A tyrosine on a strand of endoribonuclease YbeY, from the Parcubacteria group, is the landmark of this binding site: two prolines of the starting antibody Fv rest against it. The site extends across neighbouring strands and onto a helix, mixing aromatic, aliphatic and charged side chains. Every structure and every effect on binding described here comes from computation, not experiment.

The target sequence is: MKGTILHTPKNISFAKRIVKCLPQAIAKRLPAEISVVSVSTAESRALNRRYRKKNTATNVLSFRYSKEYGEILVCPAVIRAEAKAQGHSFEYQMTWMIVHGMLHLSGVHHEQSALAEKKFSRVEQEILEQFRNGPPRHHHRR

The starting design is: VH: EVQLVQSGAEVKKPGASVKVSCKASGYTFTNYLMHWVRQAPGQGLEWMGRISIYSGRTNYAQKFQGRVTMTRDTSISTAYMELSRLRSDDTAVYYCARQNLFYWGQGTLVTVSS VL: QSVLTQPPSVSEAPRQRVTISCSGSSSNFGNSLAHWYQQLPGKAPKLLIYYDPLRSAGVSDRFSGSKSGTSASLAISGLQSEDEADYYCAAPDSDKPHMVFGGGTKLTVL

Predicted complex (target, then binder):
Amino acid sequence: MKGTILHTPKNISFAKRIVKCLPQAIAKRLPAEISVVSVSTAESRALNRRYRKKNTATNVLSFRYSKEYGEILVCPAVIRAEAKAQGHSFEYQMTWMIVHGMLHLSGVHHEQSALAEKKFSRVEQEILEQFRNGPPRHHHRR
Amino acid sequence: EVQLVQSGAEVKKPGASVKVSCKASGYTFTNYLMHWVRQAPGQGLEWMGRISIYSGRTNYAQKFQGRVTMTRDTSISTAYMELSRLRSDDTAVYYCARQNLFYWGQGTLVTVSS
Amino acid sequence: QSVLTQPPSVSEAPRQRVTISCSGSSSNFGNSLAHWYQQLPGKAPKLLIYYDPLRSAGVSDRFSGSKSGTSASLAISGLQSEDEADYYCAAPDSDKPHMVFGGGTKLTVL
Repeated sequence: MKGTILHTPKNISFAKRIVKCLPQAIAKRLPAEISVVSVSTAESRALNRRYRKKNTATNVLSFRYSKEYGEILVCPAVIRAEAKAQGHSFEYQMTWMIVHGMLHLSGVHHEQSALAEKKFSRVEQEILEQFRNGPPRHHHRR
Repeated sequence: EVQLVQSGAEVKKPGASVKVSCKASGYTFTNYLMHWVRQAPGQGLEWMGRISIYSGRTNYAQKFQGRVTMTRDTSISTAYMELSRLRSDDTAVYYCARQNLFYWGQGTLVTVSS
Repeated sequence: QSVLTQPPSVSEAPRQRVTISCSGSSSNFGNSLAHWYQQLPGKAPKLLIYYDPLRSAGVSDRFSGSKSGTSASLAISGLQSEDEADYYCAAPDSDKPHMVFGGGTKLTVL
């Protein structure tokens, strides 16, 4: 299985392990390289307004440029606020949003029906469970 | 505020090498990629390559493969581009630019003449 | 070598509107988001527009960007003499995690 190269900022480097948690059906559909890009709330809001017609900041947007390259735009401020509201760590919430973006880049689940959404969520949770069962990242402790 | 401050102009002879530096400030250096772009006199912008500051992984434009080396020193927040076996058509202004080319250095003129 | 095509020059009268095009193919530009740069003589390029519609901080709302299919456009309304510059589009390459530039467009305000 050829692995996708996931480029991350240093403060999100824990997310690189996600590529090892992907089902083969997802992994083979991903772009060969993916960059995680941090955006501000203002940038997230403007992009969300342009592409999703919602004038509010969002946690994640993804853009597939080619079979070889895509980007996952994350808004750490929104993700941190949502993590706090849901009782999650920032690391868990960010990992979840990057998994969410990767599934969209794979083209596996579009929002066409309730059944499609349930399948998307199931795959998403399976990946997150695989991620939690891996060895902890000790250099991220304190 | 984000700043990228490059080393000064250089004059080189054909066959030599040049190493241009780009010192970053105003942001977390390791959170962004760094691009290098050049512009020959009277010409357009030409992408040379990029480096992931965190990992050190590079991608070079085919034209420069084998002649360019991009590195960084995270302890002093500085990126480097080295171009070897210079020839007269390498005369250009060389720019560093932060990921997605949003912030640019002031440029470094490299003149290659015999 | 540029893979994005821009007109070499455009001109228009003061206070009018000009559009600068940037085009590619469905294989190299169809899904990419465009960035636009202004380069004044002797200066480094300055980001105007990014990810298609986003305007950089401090950039006048006279500048706007759009993209449809394989064609991106930079529009400048209310032209002023200080808008005379070279304008470049850029985007991620369709094949590798590289960036590509258009050839640049010289804007003259007559």

Numbering runs sequentially along each chain rather than by an antibody scheme, and binder residues are marked heavy or light. Each variant is made from the best design so far, called the baseline.

Does light Y51P + light P97E leave predicted binding unchanged? No, it drops sharply. Light Y51, in CDR-L2, hydrogen-bonds to target E71 and lies against target L73, while light P97, in CDR-L3, rests on target E33 and Y69. Proline offers neither the hydroxyl nor the aromatic ring of tyrosine, and glutamate brings negative charge near an acid. Either could hurt, but the variant has no reliable modelled arrangement, and this pair alone cannot divide the blame.

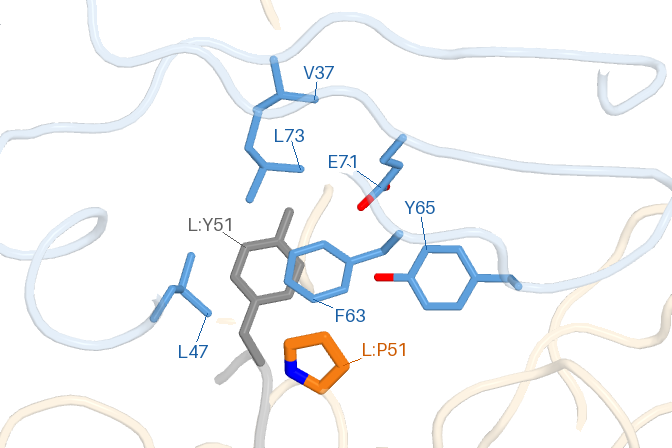
Light Y51P is shown with the old side chain in gray, the new one in orange, and target V37, L47, F63, Y65, E71 and L73 in blue. Throughout, dashed lines are the polar contacts of just the one model drawn; some don't hold up in repeat predictions, and the text doesn't count them.

Is the antibody a worse binder than the baseline after light Y50L? Yes, it is predicted to bind far worse. This framework tyrosine lies against target E43 on the helix and hydrogen-bonds to it. No trustworthy contacts emerge for the leucine, but it cannot make that bond, which probably makes it a poor partner for a carboxylate.

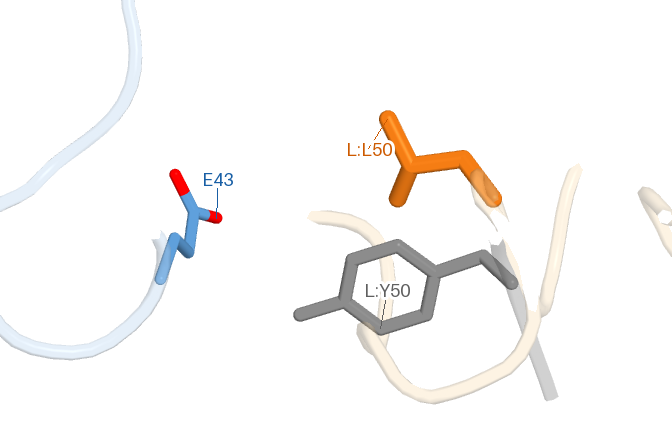
Light Y50L is shown beside target E43.

Can the heavy Y54D variant out-bind the baseline? No, the prediction is about a tie. The CDR-H2 tyrosine rests on target S13, whereas the aspartate only grazes target K16. Elsewhere, heavy N31 gains a hydrogen bond to target K16 and heavy Q99 gains one to target S35, while light P53 loses its contact with target R50. These changes may cancel, and the substitution is not kept.

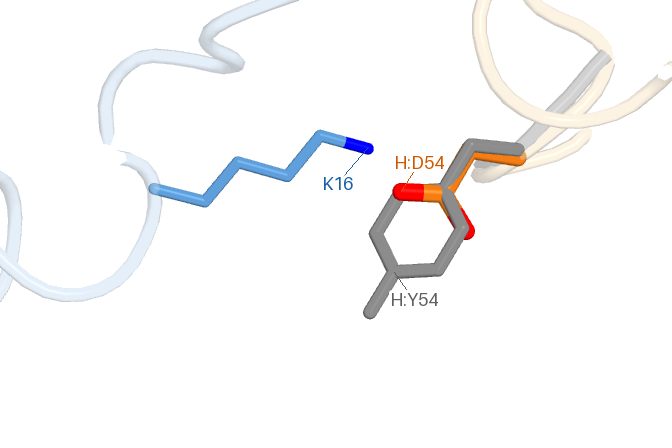
Heavy Y54D is shown with target K16, the old binder laid onto the new pose.

Will the target be bound less tightly after heavy T30I? No, about equally tightly in the model. Both side chains at this CDR-H1 position lie against target K10. Threonine and isoleucine are both branched near the backbone, so the contact seems to need no hydroxyl and to gain little from extra carbon. The baseline keeps its threonine.

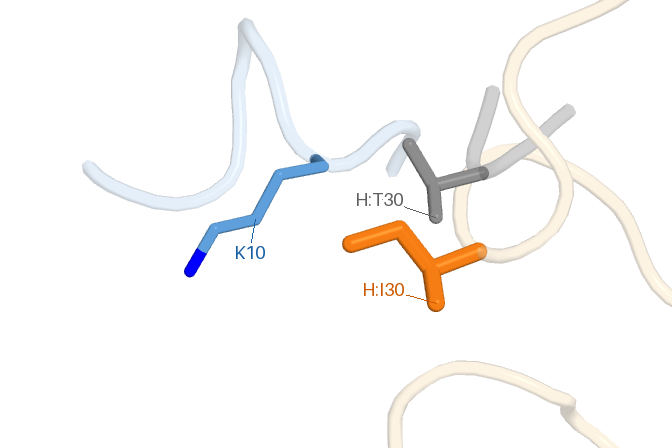
Heavy T30I is shown beside target K10.

Where does the heavy N59E variant stand relative to the baseline? Far behind in predicted binding. The asparagine, in CDR-H2, only brushes target E33, and the variant cannot be placed on the target with confidence. Glutamate may reach far enough to bring its charge close to that acid, which also forms a salt bridge with heavy R50 in the starting design.

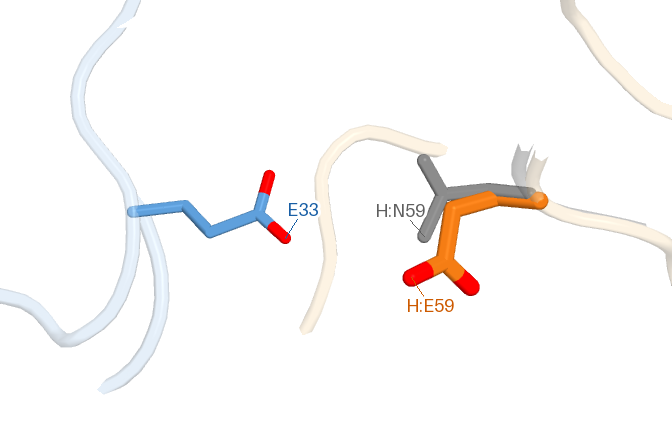
Heavy N59E is shown with target E33, the variant laid onto the earlier design's pose.

Does light P97E on its own leave binding unchanged? No, predicted binding goes down. The proline sits against target E33 and Y69, while the glutamate's contacts remain uncertain. Repulsion from target E33 or a more flexible loop could explain the loss. It is smaller than the loss with light Y51P included, suggesting that removing that tyrosine does harm of its own.

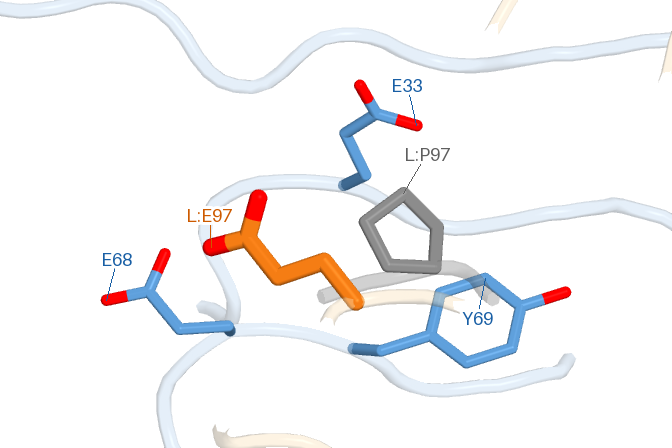
Light P97E is shown with target E33, E68 and Y69, the variant laid onto the earlier design's pose.

Is the antibody a poorer binder after heavy S52A + heavy Q99R? Yes, it is computed to bind worse than the baseline. Heavy S52, in CDR-H2, lightly touches target H7, and heavy Q99, in CDR-H3, just reaches target V36 and V37. Alanine removes a hydroxyl, and a long, charged arginine may fit badly against the strands. Without a dependable structure or separate variants, neither can be singled out.

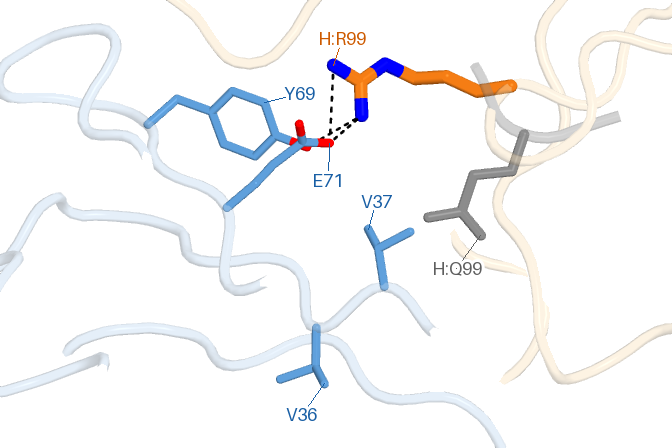
Heavy Q99R is shown with target V36, V37, Y69 and E71.

Can heavy S52D + heavy R57K out-bind the baseline? No, it is predicted to fall short. Both positions are in CDR-H2, where the serine skims target H7 and the arginine lies along target I5. Aspartate adds a negative charge, while lysine keeps a positive one but gives up arginine's broad, flat tip. The new contacts are unresolved, so either substitution could be responsible.

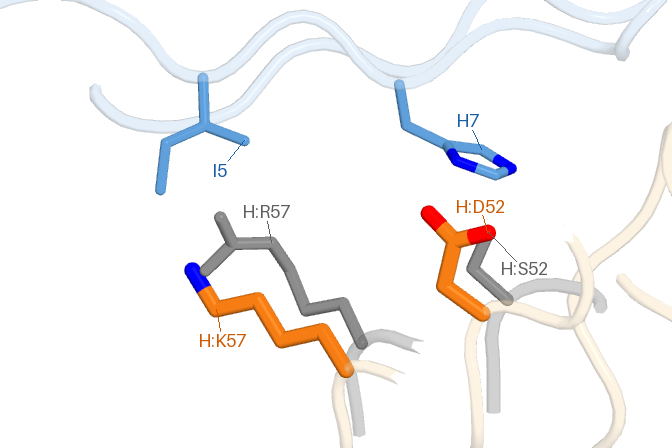
Heavy S52D + heavy R57K is shown with target I5 and H7, the variant laid onto the earlier design's pose.

Will the target be held less tightly after heavy N59D + light S32L? No, it is expected to be held about as tightly. Heavy position 59 loses its faint contact with target E33, and light position 32, in CDR-L1, goes from grazing target Y65 to grazing target Y51. Light D52 also gains a salt bridge to target R50. An acid at heavy position 59 is therefore not always costly: aspartate may be too short to cause the trouble glutamate does, or the other changes may compensate. Neither substitution is kept.

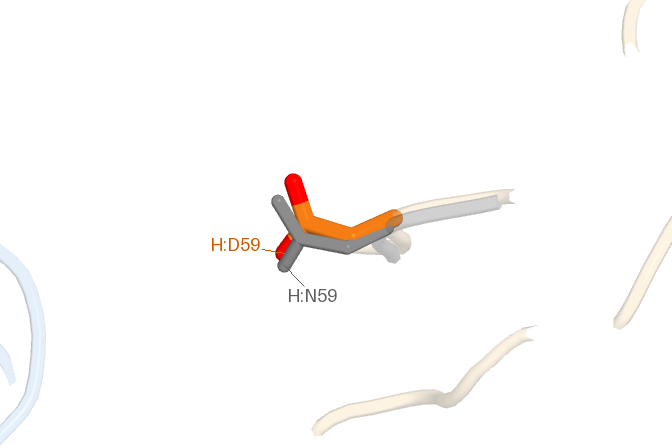
Heavy N59D is shown with the old binder laid onto the new pose and no target residue close enough to draw.

Where does light L54Q leave the antibody relative to the baseline? Far behind, by the prediction. This CDR-L2 leucine meets target L47 on the helix, one hydrophobic side chain against another. The variant yields no convincing complex, plausibly because burying glutamine's polar amide against leucine costs it water and offers no hydrogen bond in return. The starting design remains the baseline.

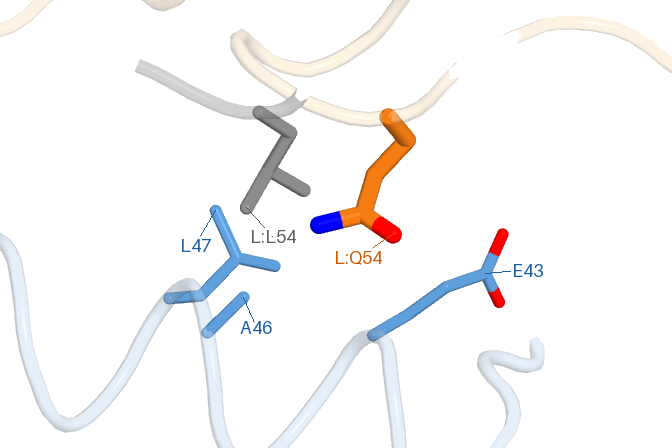
Light L54Q is shown with target E43, A46 and L47.

Does light P53I + light D95Q leave predicted binding unchanged? No, it rises sharply. In CDR-L2, isoleucine lies against target R50, as the proline does. In CDR-L3, glutamine skims target S66 and E68, as the aspartate does. The contacts alone thus do not explain the gain. Isoleucine may cover the helix better or free the backbone, and glutamine may relieve repulsion from target E68. Neither is tested alone, and both enter the new baseline.

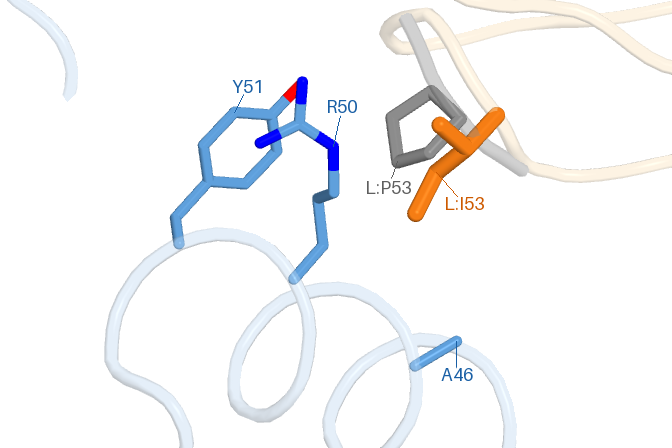
Light P53I is shown with target A46, R50 and Y51.

Is the antibody a worse binder than this baseline after heavy L33M + light S94R? No, it is predicted to bind better. In the baseline, heavy L33 of CDR-H1 only brushes target S35, but the longer, flexible methionine settles against target H7 and Y69. Light S94 of CDR-L3 makes glancing contact with target Y65 and S66, whereas arginine hydrogen-bonds to the backbone of target R64 and Y65.

Elsewhere, heavy R57 gains a hydrogen bond to the backbone of target G3, heavy N100 gains one to target Y69, and light S32 closes onto target Y65. Greater reach at either substituted position may account for the improvement, and both substitutions are carried forward.

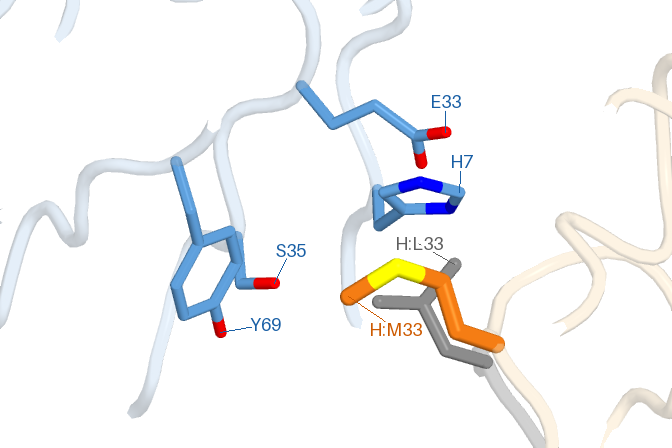
Heavy L33M is shown with target H7, E33, S35 and Y69, the old binder laid onto the new pose.

Can the light R94K variant out-bind the baseline? No, its modelled binding falls short. Lysine lies against target Y65 and keeps a hydrogen bond to its backbone, but loses the bond to the backbone of target R64. Since the charge is unchanged, arginine's advantage probably lies in its forked guanidinium group, which can bridge neighbouring carbonyls. The arginine stays.

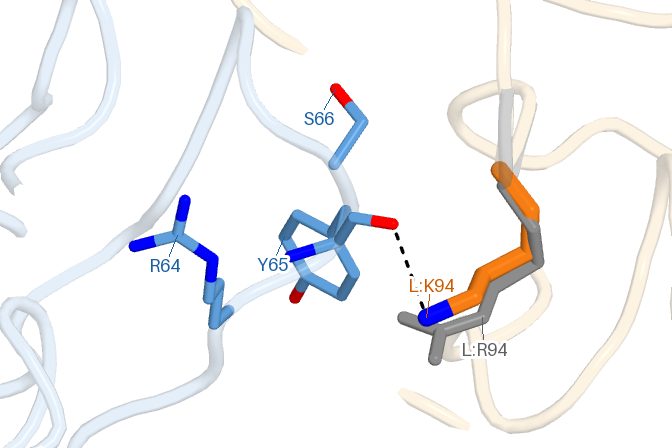
Light R94K is shown with target R64, Y65 and S66.

Will the target be bound less tightly after heavy Q99N? No, more tightly, according to the computation. In the baseline, the glutamine hydrogen-bonds to target S35. Asparagine keeps that bond and adds one to target Y69. A side chain shorter by one carbon appears to place the same amide where it can reach both partners, and the substitution is kept.

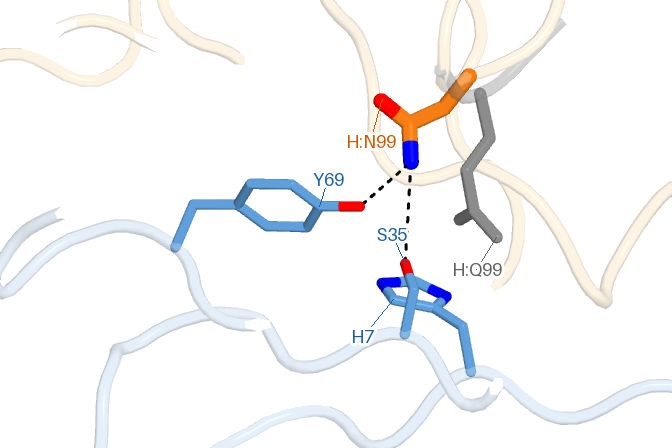
Heavy Q99N is shown with target H7, S35 and Y69.

The best design overall carries heavy L33M + heavy Q99N + light P53I + light S94R + light D95Q. It is predicted to bind far better than the starting design, and its interface is modelled with confidence.

Its sequence is: VH: EVQLVQSGAEVKKPGASVKVSCKASGYTFTNYMMHWVRQAPGQGLEWMGRISIYSGRTNYAQKFQGRVTMTRDTSISTAYMELSRLRSDDTAVYYCARNNLFYWGQGTLVTVSS VL: QSVLTQPPSVSEAPRQRVTISCSGSSSNFGNSLAHWYQQLPGKAPKLLIYYDILRSAGVSDRFSGSKSGTSASLAISGLQSEDEADYYCAAPDRQKPHMVFGGGTKLTVL

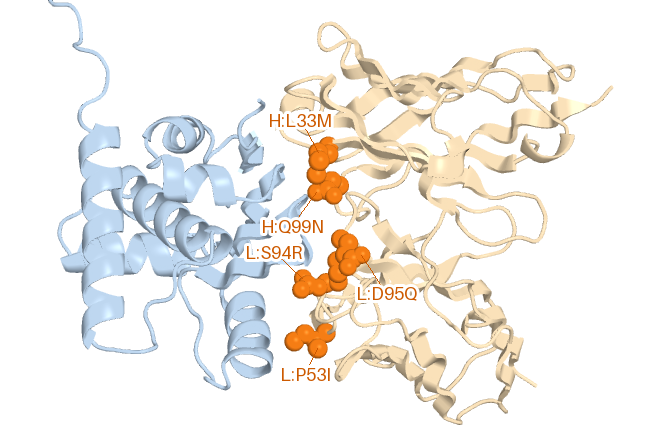
The whole final complex is shown with the target in pale blue, the binder in pale orange, and the side chains that differ from the start as orange spheres.

Along the target's helix, the predictions favor hydrophobic side chains flanked by hydrogen-bonding ones. Light I53 covers target A46, L47 and R50, light L54 meets target E43 and L47, and light Y50 bonds to target E43. Beside them, light Y51 reaches target E71 and L73 on a strand.

Across the strands, they favor side chains of well-matched reach around the landmark tyrosine, target Y69: a short amide at heavy position 99, with heavy M33 and light P92 resting against the same residue. Arginine is preferred to lysine at light position 94, facing the backbone of target R64 and Y65. The best design also keeps heavy R57, now in a salt bridge with target E33, and has a neutral residue at light position 95. Support for heavy M33, light I53 and light Q95 comes only from paired substitutions.

The predictions argue against replacing light Y50 with leucine or light Y51 with proline, putting glutamine at light position 54, or bringing glutamate near target E33 from heavy position 59 or light position 97. Heavy positions 30 and 54 appear more forgiving, at least for the substitutions tried.